Redesigning a minibinder for a Flavobacterium response regulator

The starting design is a 67-residue helical minibinder that lays its first helix against a response regulator receiver domain-containing protein from Flavobacterium.

Target sequence: MITNAHQLTPAPQNLPVQKTCFFIDDDEDDRDFFCAAIQEIDPTIKCVFATDGIDAMSQLHAGEWVPDYIFVDMNMPLMDGKQCLVEIKKIQRLQNVPTYLYSTSSNPKLVAEILDMGATDFLIKPTSMVALEHLLKEIVV

Starting design: QFTREDERAIMKVELAVLRFLKGGLSPEDFERIIEEAMAASSPEVRRRMRRVIEEKFAEYERRRRAQ

Predicted complex (target, then binder):
Amino acid sequence: MITNAHQLTPAPQNLPVQKTCFFIDDDEDDRDFFCAAIQEIDPTIKCVFATDGIDAMSQLHAGEWVPDYIFVDMNMPLMDGKQCLVEIKKIQRLQNVPTYLYSTSSNPKLVAEILDMGATDFLIKPTSMVALEHLLKEIVV
Amino acid sequence: QFTREDERAIMKVELAVLRFLKGGLSPEDFERIIEEAMAASSPEVRRRMRRVIEEKFAEYERRRRAQ
């Protein structure tokens, strides 16, 4: 009987899976609201922040990681949410990452445009923590 | 009825209560944040803030008893 003498060590199958939300917004209050809502929904979800689109792209290129969700504020200085969406979608490893535009208001033509550009959805920033928690629970749970 | 600024002020109060109840905010900082928010707000907005505070404390107490 001839058998392979080497046993291959199986890949670790019980590695913890921590979901990561990448939230790109220049407003400190909006980052605080987002994080608090996510922590209320599931404290095991990691929140990673960028303060603008340039900071976001620097982190995405340097980190080589793939967030589970990306949320991009629509109105940011220098690189707005639409420009940020374009740049994110140029990164091949991120093309299938759910990416949401997040704004205080909507315009139907703008919404149609960003969906055509590959955004998963366009979200209106809620005006209460309860509403924010409900919105995000439908996405990350 | 409420402006965007009013809604954000109410959200800040809501968040401050959440942080305080979870032990992430000192009593002194909590009181300062609430006092500043109320002082800057109309009577109508202050009434909404009080309701939010009361509702969050009540919700926290219900969760604590259920655990």
């Amino acid at each position: 009987m001839i058998t392979n003498a080497h046993q291959l060590t199986p890949a670790p199958q019980n590695l913890p899976v921590q979901k990561t939300c990448f939230f790109i917004d220049d407003d400190e209050d909006d980052r605080d609201f987002f994080c608090a809502a996510i922590q209320e929904i599931d404290p095991t979800i990691k929140c990673v922040f960028a303060t603008d689109g340039i900071d976001a792209m620097s982190q995405l290129h340097a980190g080589e990681w793939v967030p589970d969700y990306i949320f991009v504020d629509m109105n940011m200085p220098l690189m707005d949410g639409k420009q940020c969406l374009v740049e994110i979608k140029k990164i091949q490893r991120l093309q299938n990452v759910p990416t949401y535009l997040y704004s205080t208001s909507s315009n139907p033509k703008l919404v149609a445009e960003i969906l055509d550009m590959g955004a998963t959805d366009f979200l209106i920033k809620p005006t209460s923590m309860v509403a924010l928690e409900h919105l995000l629970k439908e996405i990350v749970v | 009825q409420f402006t965007r600024e009013d809604e954000r002020a109410i959200m800040k109060v809501e968040l401050a209560v959440l942080r305080f109840l979870k032990g992430g905010l000192s009593p002194e900082d909590f009181e300062r944040i609430i006092e500043e928010a109320m002082a800057a707000s109309s009577p109508e907005v202050r009434r909404r803030m009080r309701r939010v505070i009361e509702e969050k404390f009540a919700e926290y107490e219900r969760r604590r008893r259920a655990q």

All structures and binding effects described here come from a predictive model, and none from measurements at the bench.

The binder's helix 1 spans two parts of the target. One is an acidic stretch from D27 to E40, mostly helical, with F33 in its midst. The other is a loop carrying T127 and S128, which leads into a helix at M129 and V130. The binder's M11 sits between the two, and its E14 hydrogen-bonds to the backbone of target M129 and V130. Binder R8, K12 and K22, along with R63 from helix 3, form salt bridges to the acidic stretch. Each round is compared with the incumbent, the best design so far.

Round 1. The change is L18M, in the binder's helix 1, where the leucine only grazes target A36 and E40. Computed binding goes up, and M18 is carried forward. The methionine packs against target E40 and M129. Its longer, unbranched side chain probably reaches surface that leucine falls short of.

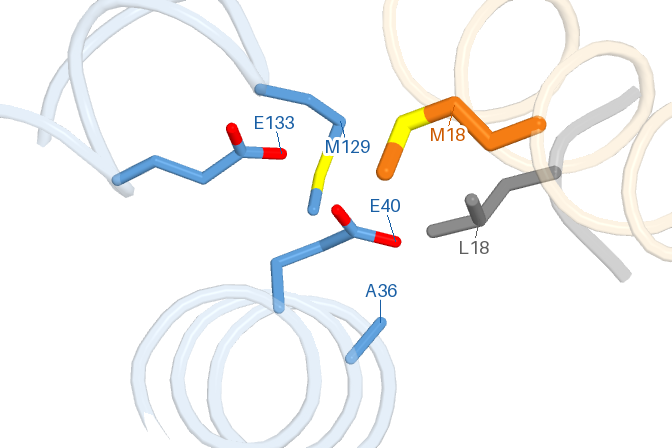
Close-up of L18M with target A36, E40, M129 and E133, showing the old side chain in gray, the new one in orange and the target's residues in blue. Only one of the repeated predictions is pictured each time, with dashes for its possible hydrogen bonds; only those that persist from model to model count as bonds in the text.

Round 2. R19Y replaces a helix 1 arginine that makes only glancing contact with target D32. The variant is far less likely to bind, by the model, and R19 stays. No reliable pose emerges, so there are no new contacts to examine. Losing a positive charge beside an acidic surface may contribute, as may the rigid ring, but the faint original contact does not explain so large an effect.

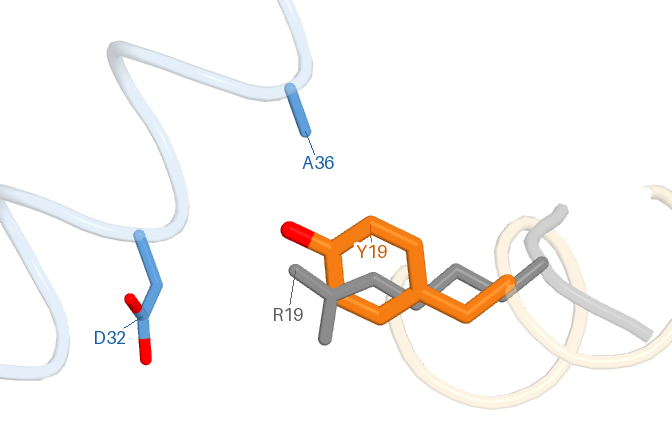
Close-up of R19Y with target D32 and A36.

Round 3. K12R alters a helix 1 lysine that lies against target D29 and F33 and forms a salt bridge with D29. The change is predicted to be tolerated, with no clear gain, so the incumbent keeps K12. Arginine makes the same contacts, which suggests that either long, positive side chain can do this job.

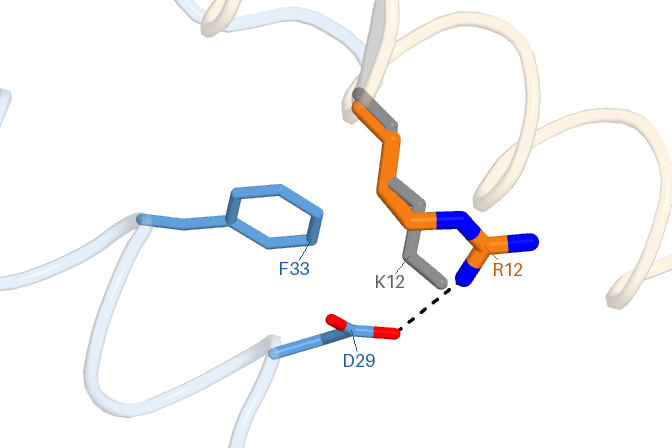
Close-up of K12R with target D29 and F33.

Round 4. R51E reverses a charge in the binder's helix 3, at a position with no lasting contact with the target. Computed binding is essentially unchanged, and R51 is retained. The glutamate also makes no stable contact, and is presumably too distant for the acidic stretch to repel it much.

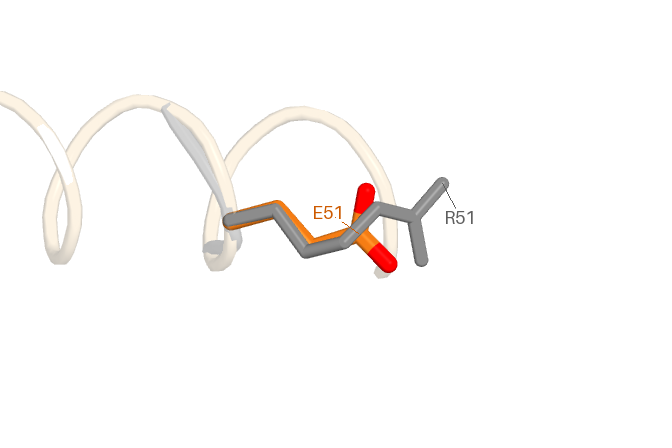
Close-up of R51E, with no target residue near enough to be drawn.

Round 5. L15K puts a charged side chain in place of the helix 1 leucine that rests on target D32 and F33. The change is predicted to be severely damaging and is dropped. Lysine still touches both residues and adds target A36, yet forms no salt bridge with D32. The likely cost is an unpaired charge, partly shielded from water, where leucine gave F33 a nonpolar partner.

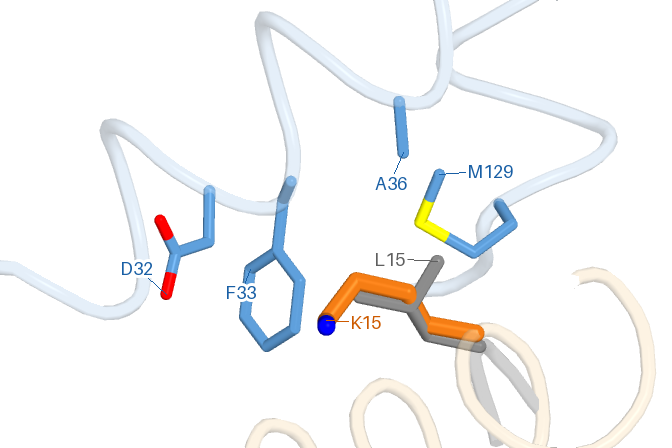
Close-up of L15K with target D32, F33, A36 and M129.

Round 6. M11L changes the helix 1 methionine nestled among target F33, T127, S128 and M129. Computed binding falls sharply, so M11 stays. Leucine touches the same residues, but binder E14 loses its hydrogen bond to the backbone of target V130. A branched side chain may fit this space less well than flexible methionine, shifting the helix enough to disturb a neighbor.

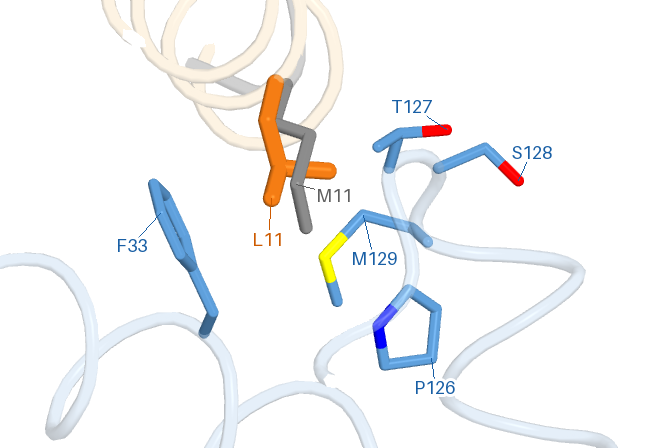
Close-up of M11L with target F33, P126, T127, S128 and M129.

Round 7. M11W tries a large aromatic at the same position, where methionine contacts target F33 and T127 through M129. It underperforms in silico by a wide margin and is not kept. Tryptophan extends the contacts to target P126 and L132. However, binder E7 comes away from target T127, and binder E14 loses its backbone hydrogen bonds to both M129 and V130. The ring probably props the helix away from the loop. Taken with round 6, this suggests that the site needs a particular shape as well as hydrophobicity.

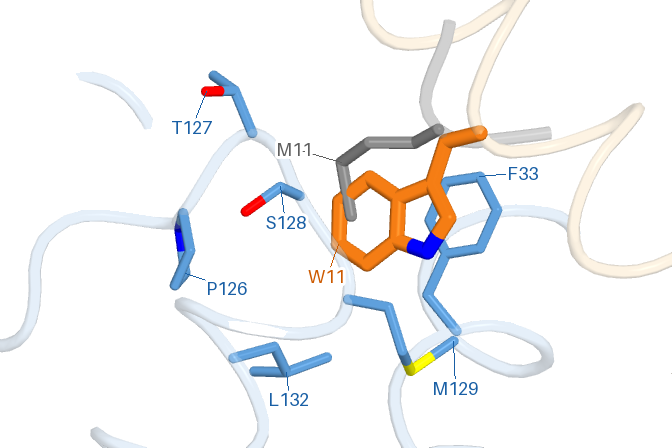
Close-up of M11W with target F33, P126, T127, S128, M129 and L132.

Round 8. E7Y replaces the helix 1 glutamate that leans on target T127. The change is predicted to improve binding, and the incumbent now carries Y7 and M18. Tyrosine has the same partner, so the contacts alone do not account for the gain. The ring may cover the threonine better, and removing a negative charge may help against an acidic target.

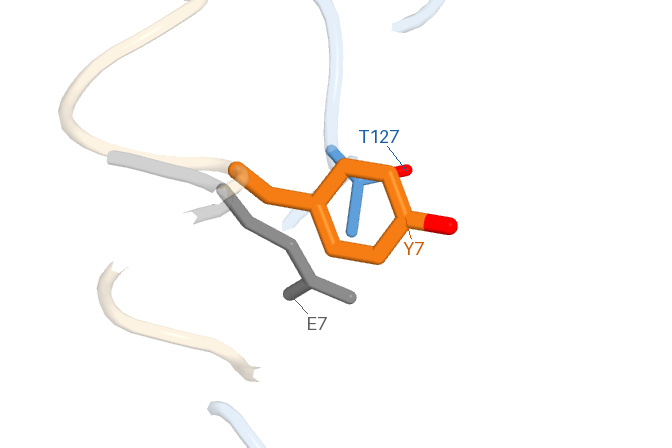
Close-up of E7Y with target T127.

Round 9. K12R is tried again, now with Y7 in the binder. The lysine still packs on target D29 and F33 and pairs with the charge of D29. Computed binding holds about level, and K12 remains. Arginine again reproduces these contacts, supporting the view that the two are interchangeable here.

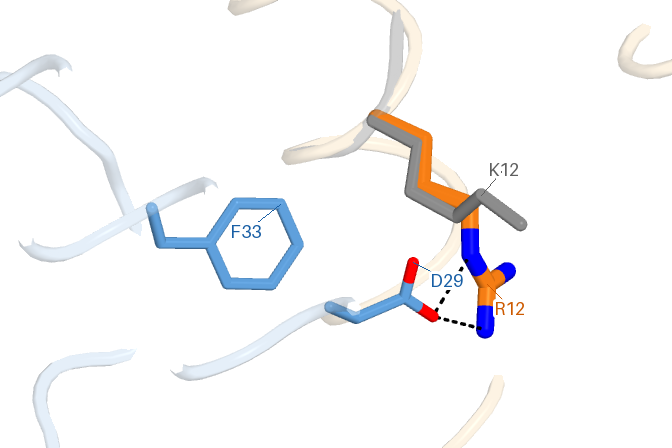
Close-up of K12R with target D29 and F33.

Round 10. R4Y changes an arginine near the start of helix 1 that touches the target's loop residue T104. The variant outperforms the incumbent in silico, and Y4 joins Y7 and M18. Tyrosine keeps T104, adds packing against target K125 and hydrogen-bonds to target D30. Binder R8 now packs on target D27, D29 and F33 but gives up its salt bridge with D29, while binder M18 loses touch with target E40. The gain plausibly comes from a ring that lies against the loops while its hydroxyl reaches the acidic helix.

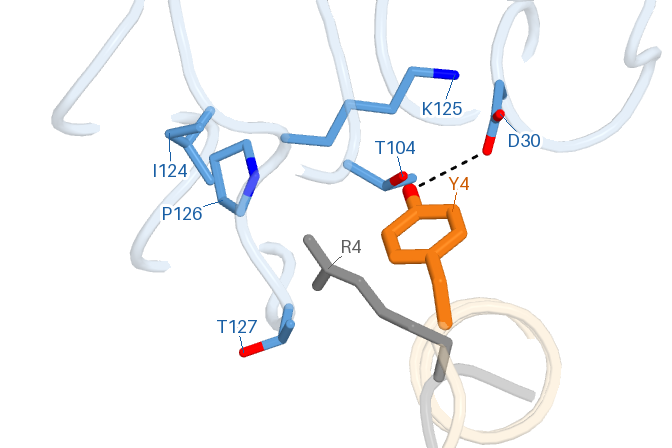
Close-up of R4Y with target D30, T104, I124, K125, P126 and T127.

Round 11. Y4F removes just the hydroxyl from the binder tyrosine, which hydrogen-bonds to target D30 and rests on T104 and K125. Computed binding goes down, and Y4 is kept. Phenylalanine contacts only T104. Binder R8 loses its packing on target D27, D29 and F33, although binder M18 regains target E40. The hydroxyl therefore appears to matter, perhaps by holding this end of the helix in place through D30.

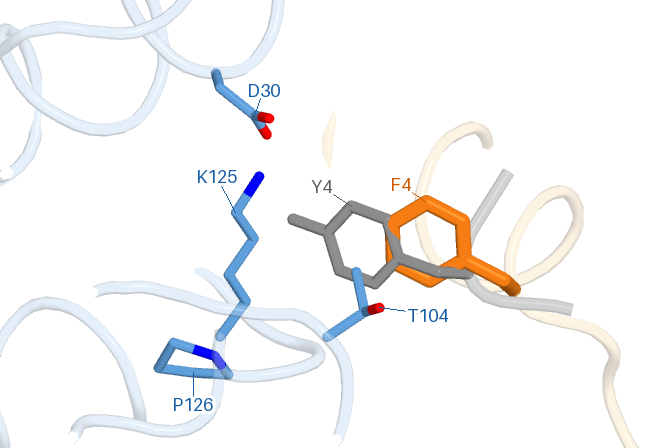
Close-up of Y4F with target D30, T104, K125 and P126.

Round 12. V17A shortens a helix 1 side chain that has no persistent partner on the target. The change is predicted to be neutral, and V17 stays. Alanine has no partner either, so this position seems to lie off the binding face.

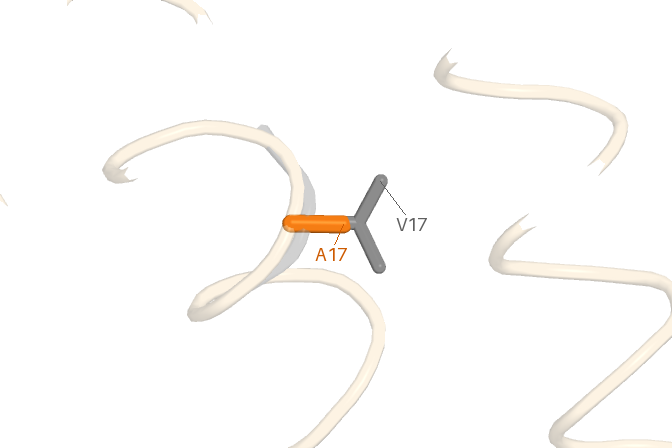
Close-up of V17A, with no target residue near enough to be drawn.

Round 13. Q1S alters the binder's first residue, which sits in a loop and makes no consistent contact with the target. The variant is about as likely to bind, by the model, and Q1 is retained. Serine likewise stays clear, as might be expected of an exposed chain end.

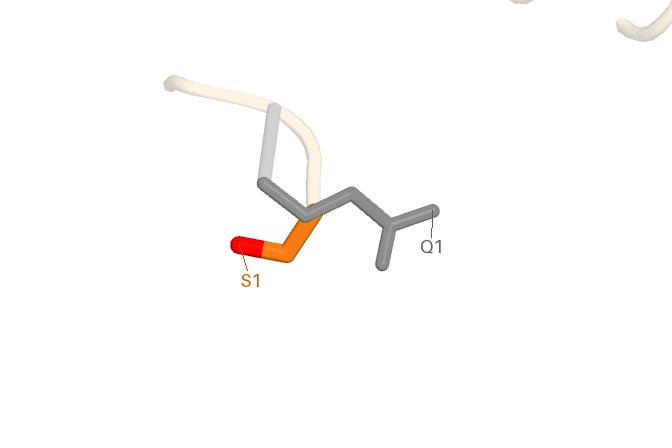
Close-up of Q1S, with no target residue near enough to be drawn.

Round 14. R8K swaps one positive residue for another in helix 1. The arginine packs on target D27, D29 and F33 and forms salt bridges with D27 and D30, while lying near the like charge of target K125. The change is predicted to be tolerated but offers no advantage, so R8 stays. Lysine packs on D27 and F33 and pairs with D27 and D29. Binder Y4 gains packing on target D30, binder L15 loses target F33, and binder E5 comes near the like charge of target D27. The cluster of aspartates seems able to accommodate either cation.

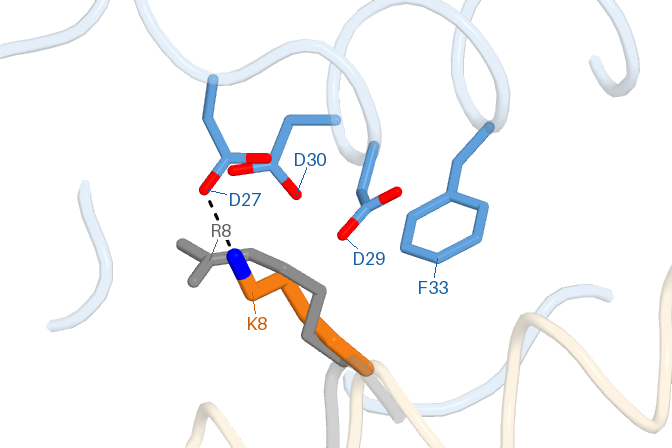
Close-up of R8K with target D27, D29, D30 and F33.

Round 15. R8L puts a nonpolar residue in place of the same arginine, which bridges to target D27 and D30 and packs on D27, D29 and F33. The change is predicted to impair binding greatly and is discarded. Leucine retains only F33, and binder Y4 loses its contact with target K125. Since lysine is tolerated, the loss most likely reflects the absence of a long, positive side chain to pair with the aspartates.

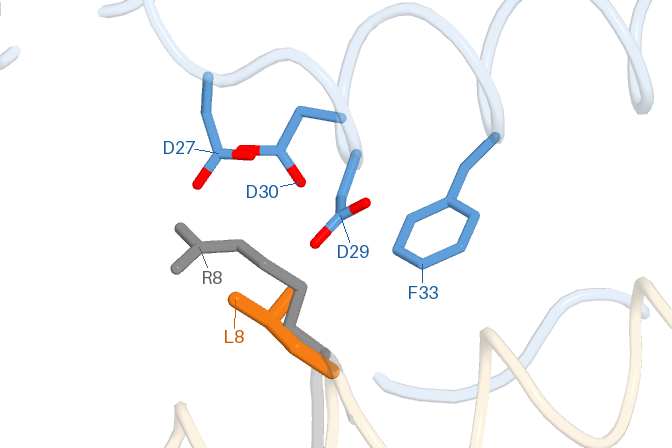
Close-up of R8L with target D27, D29, D30 and F33.

Round 16. Y4W enlarges the ring of the binder residue that hydrogen-bonds to target D30 and packs on T104 and K125. The variant is less likely to bind, by the model, and Y4 stays. Tryptophan spreads over target T104, K125, P126 and T127 but makes no hydrogen bond to D30. As with phenylalanine, ring packing apparently cannot replace that bond, even over a wider area.

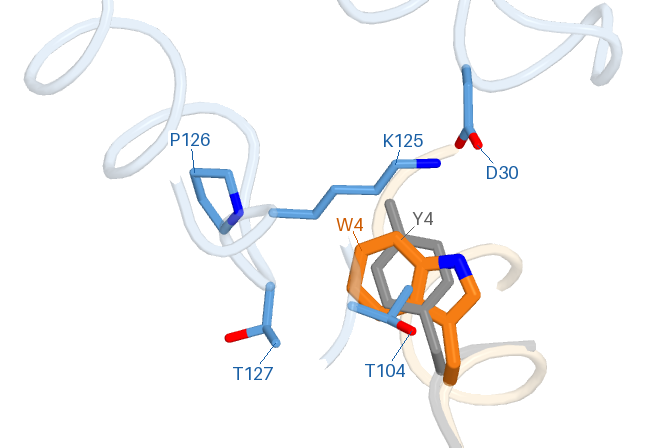
Close-up of Y4W with target D30, T104, K125, P126 and T127.

The best design overall is the incumbent from round 10, carrying R4Y, E7Y and L18M. It is predicted to bind far better than the starting design, and its interface is modelled with confidence.

Final design: QFTYEDYRAIMKVELAVMRFLKGGLSPEDFERIIEEAMAASSPEVRRRMRRVIEEKFAEYERRRRAQ

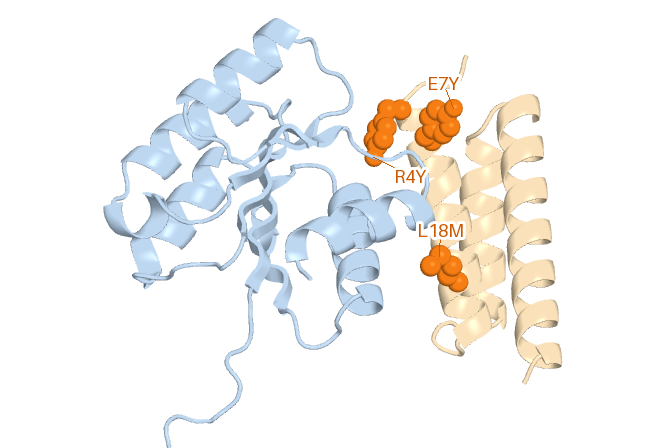
The whole final complex, with the target in pale blue, the binder in pale orange and the side chains that differ from the start as orange spheres.

Against this target, the predictions favor a binder helix that places nonpolar side chains on the target's F33 and M129, with positive charges facing its acidic stretch. At the center, they favor flexible methionine at binder position 11, leucine at 15, and methionine at 18 to reach target M129. Near the start of the helix, they favor tyrosine at 4, which both packs and hydrogen-bonds to target D30, and tyrosine at 7 against target T127.

Binder positions 8 and 12 accept either arginine or lysine in the model. Arginine is favored over tyrosine at 19, and in the final complex it forms a salt bridge with target D32. Binder E14, which bonds to the target backbone, and K22, which pairs with target E40, persist in the final interface but were never varied. The changes at binder positions 1, 17 and 51 make little predicted difference.

The predictions argue against a branched or bulky replacement at binder position 11, lysine at 15, loss of the positive charge at 8 or 19, and a ring at 4 that cannot bond to target D30. Touching more of the target brings no predicted benefit when it costs hydrogen bonds or leaves a charge unpaired.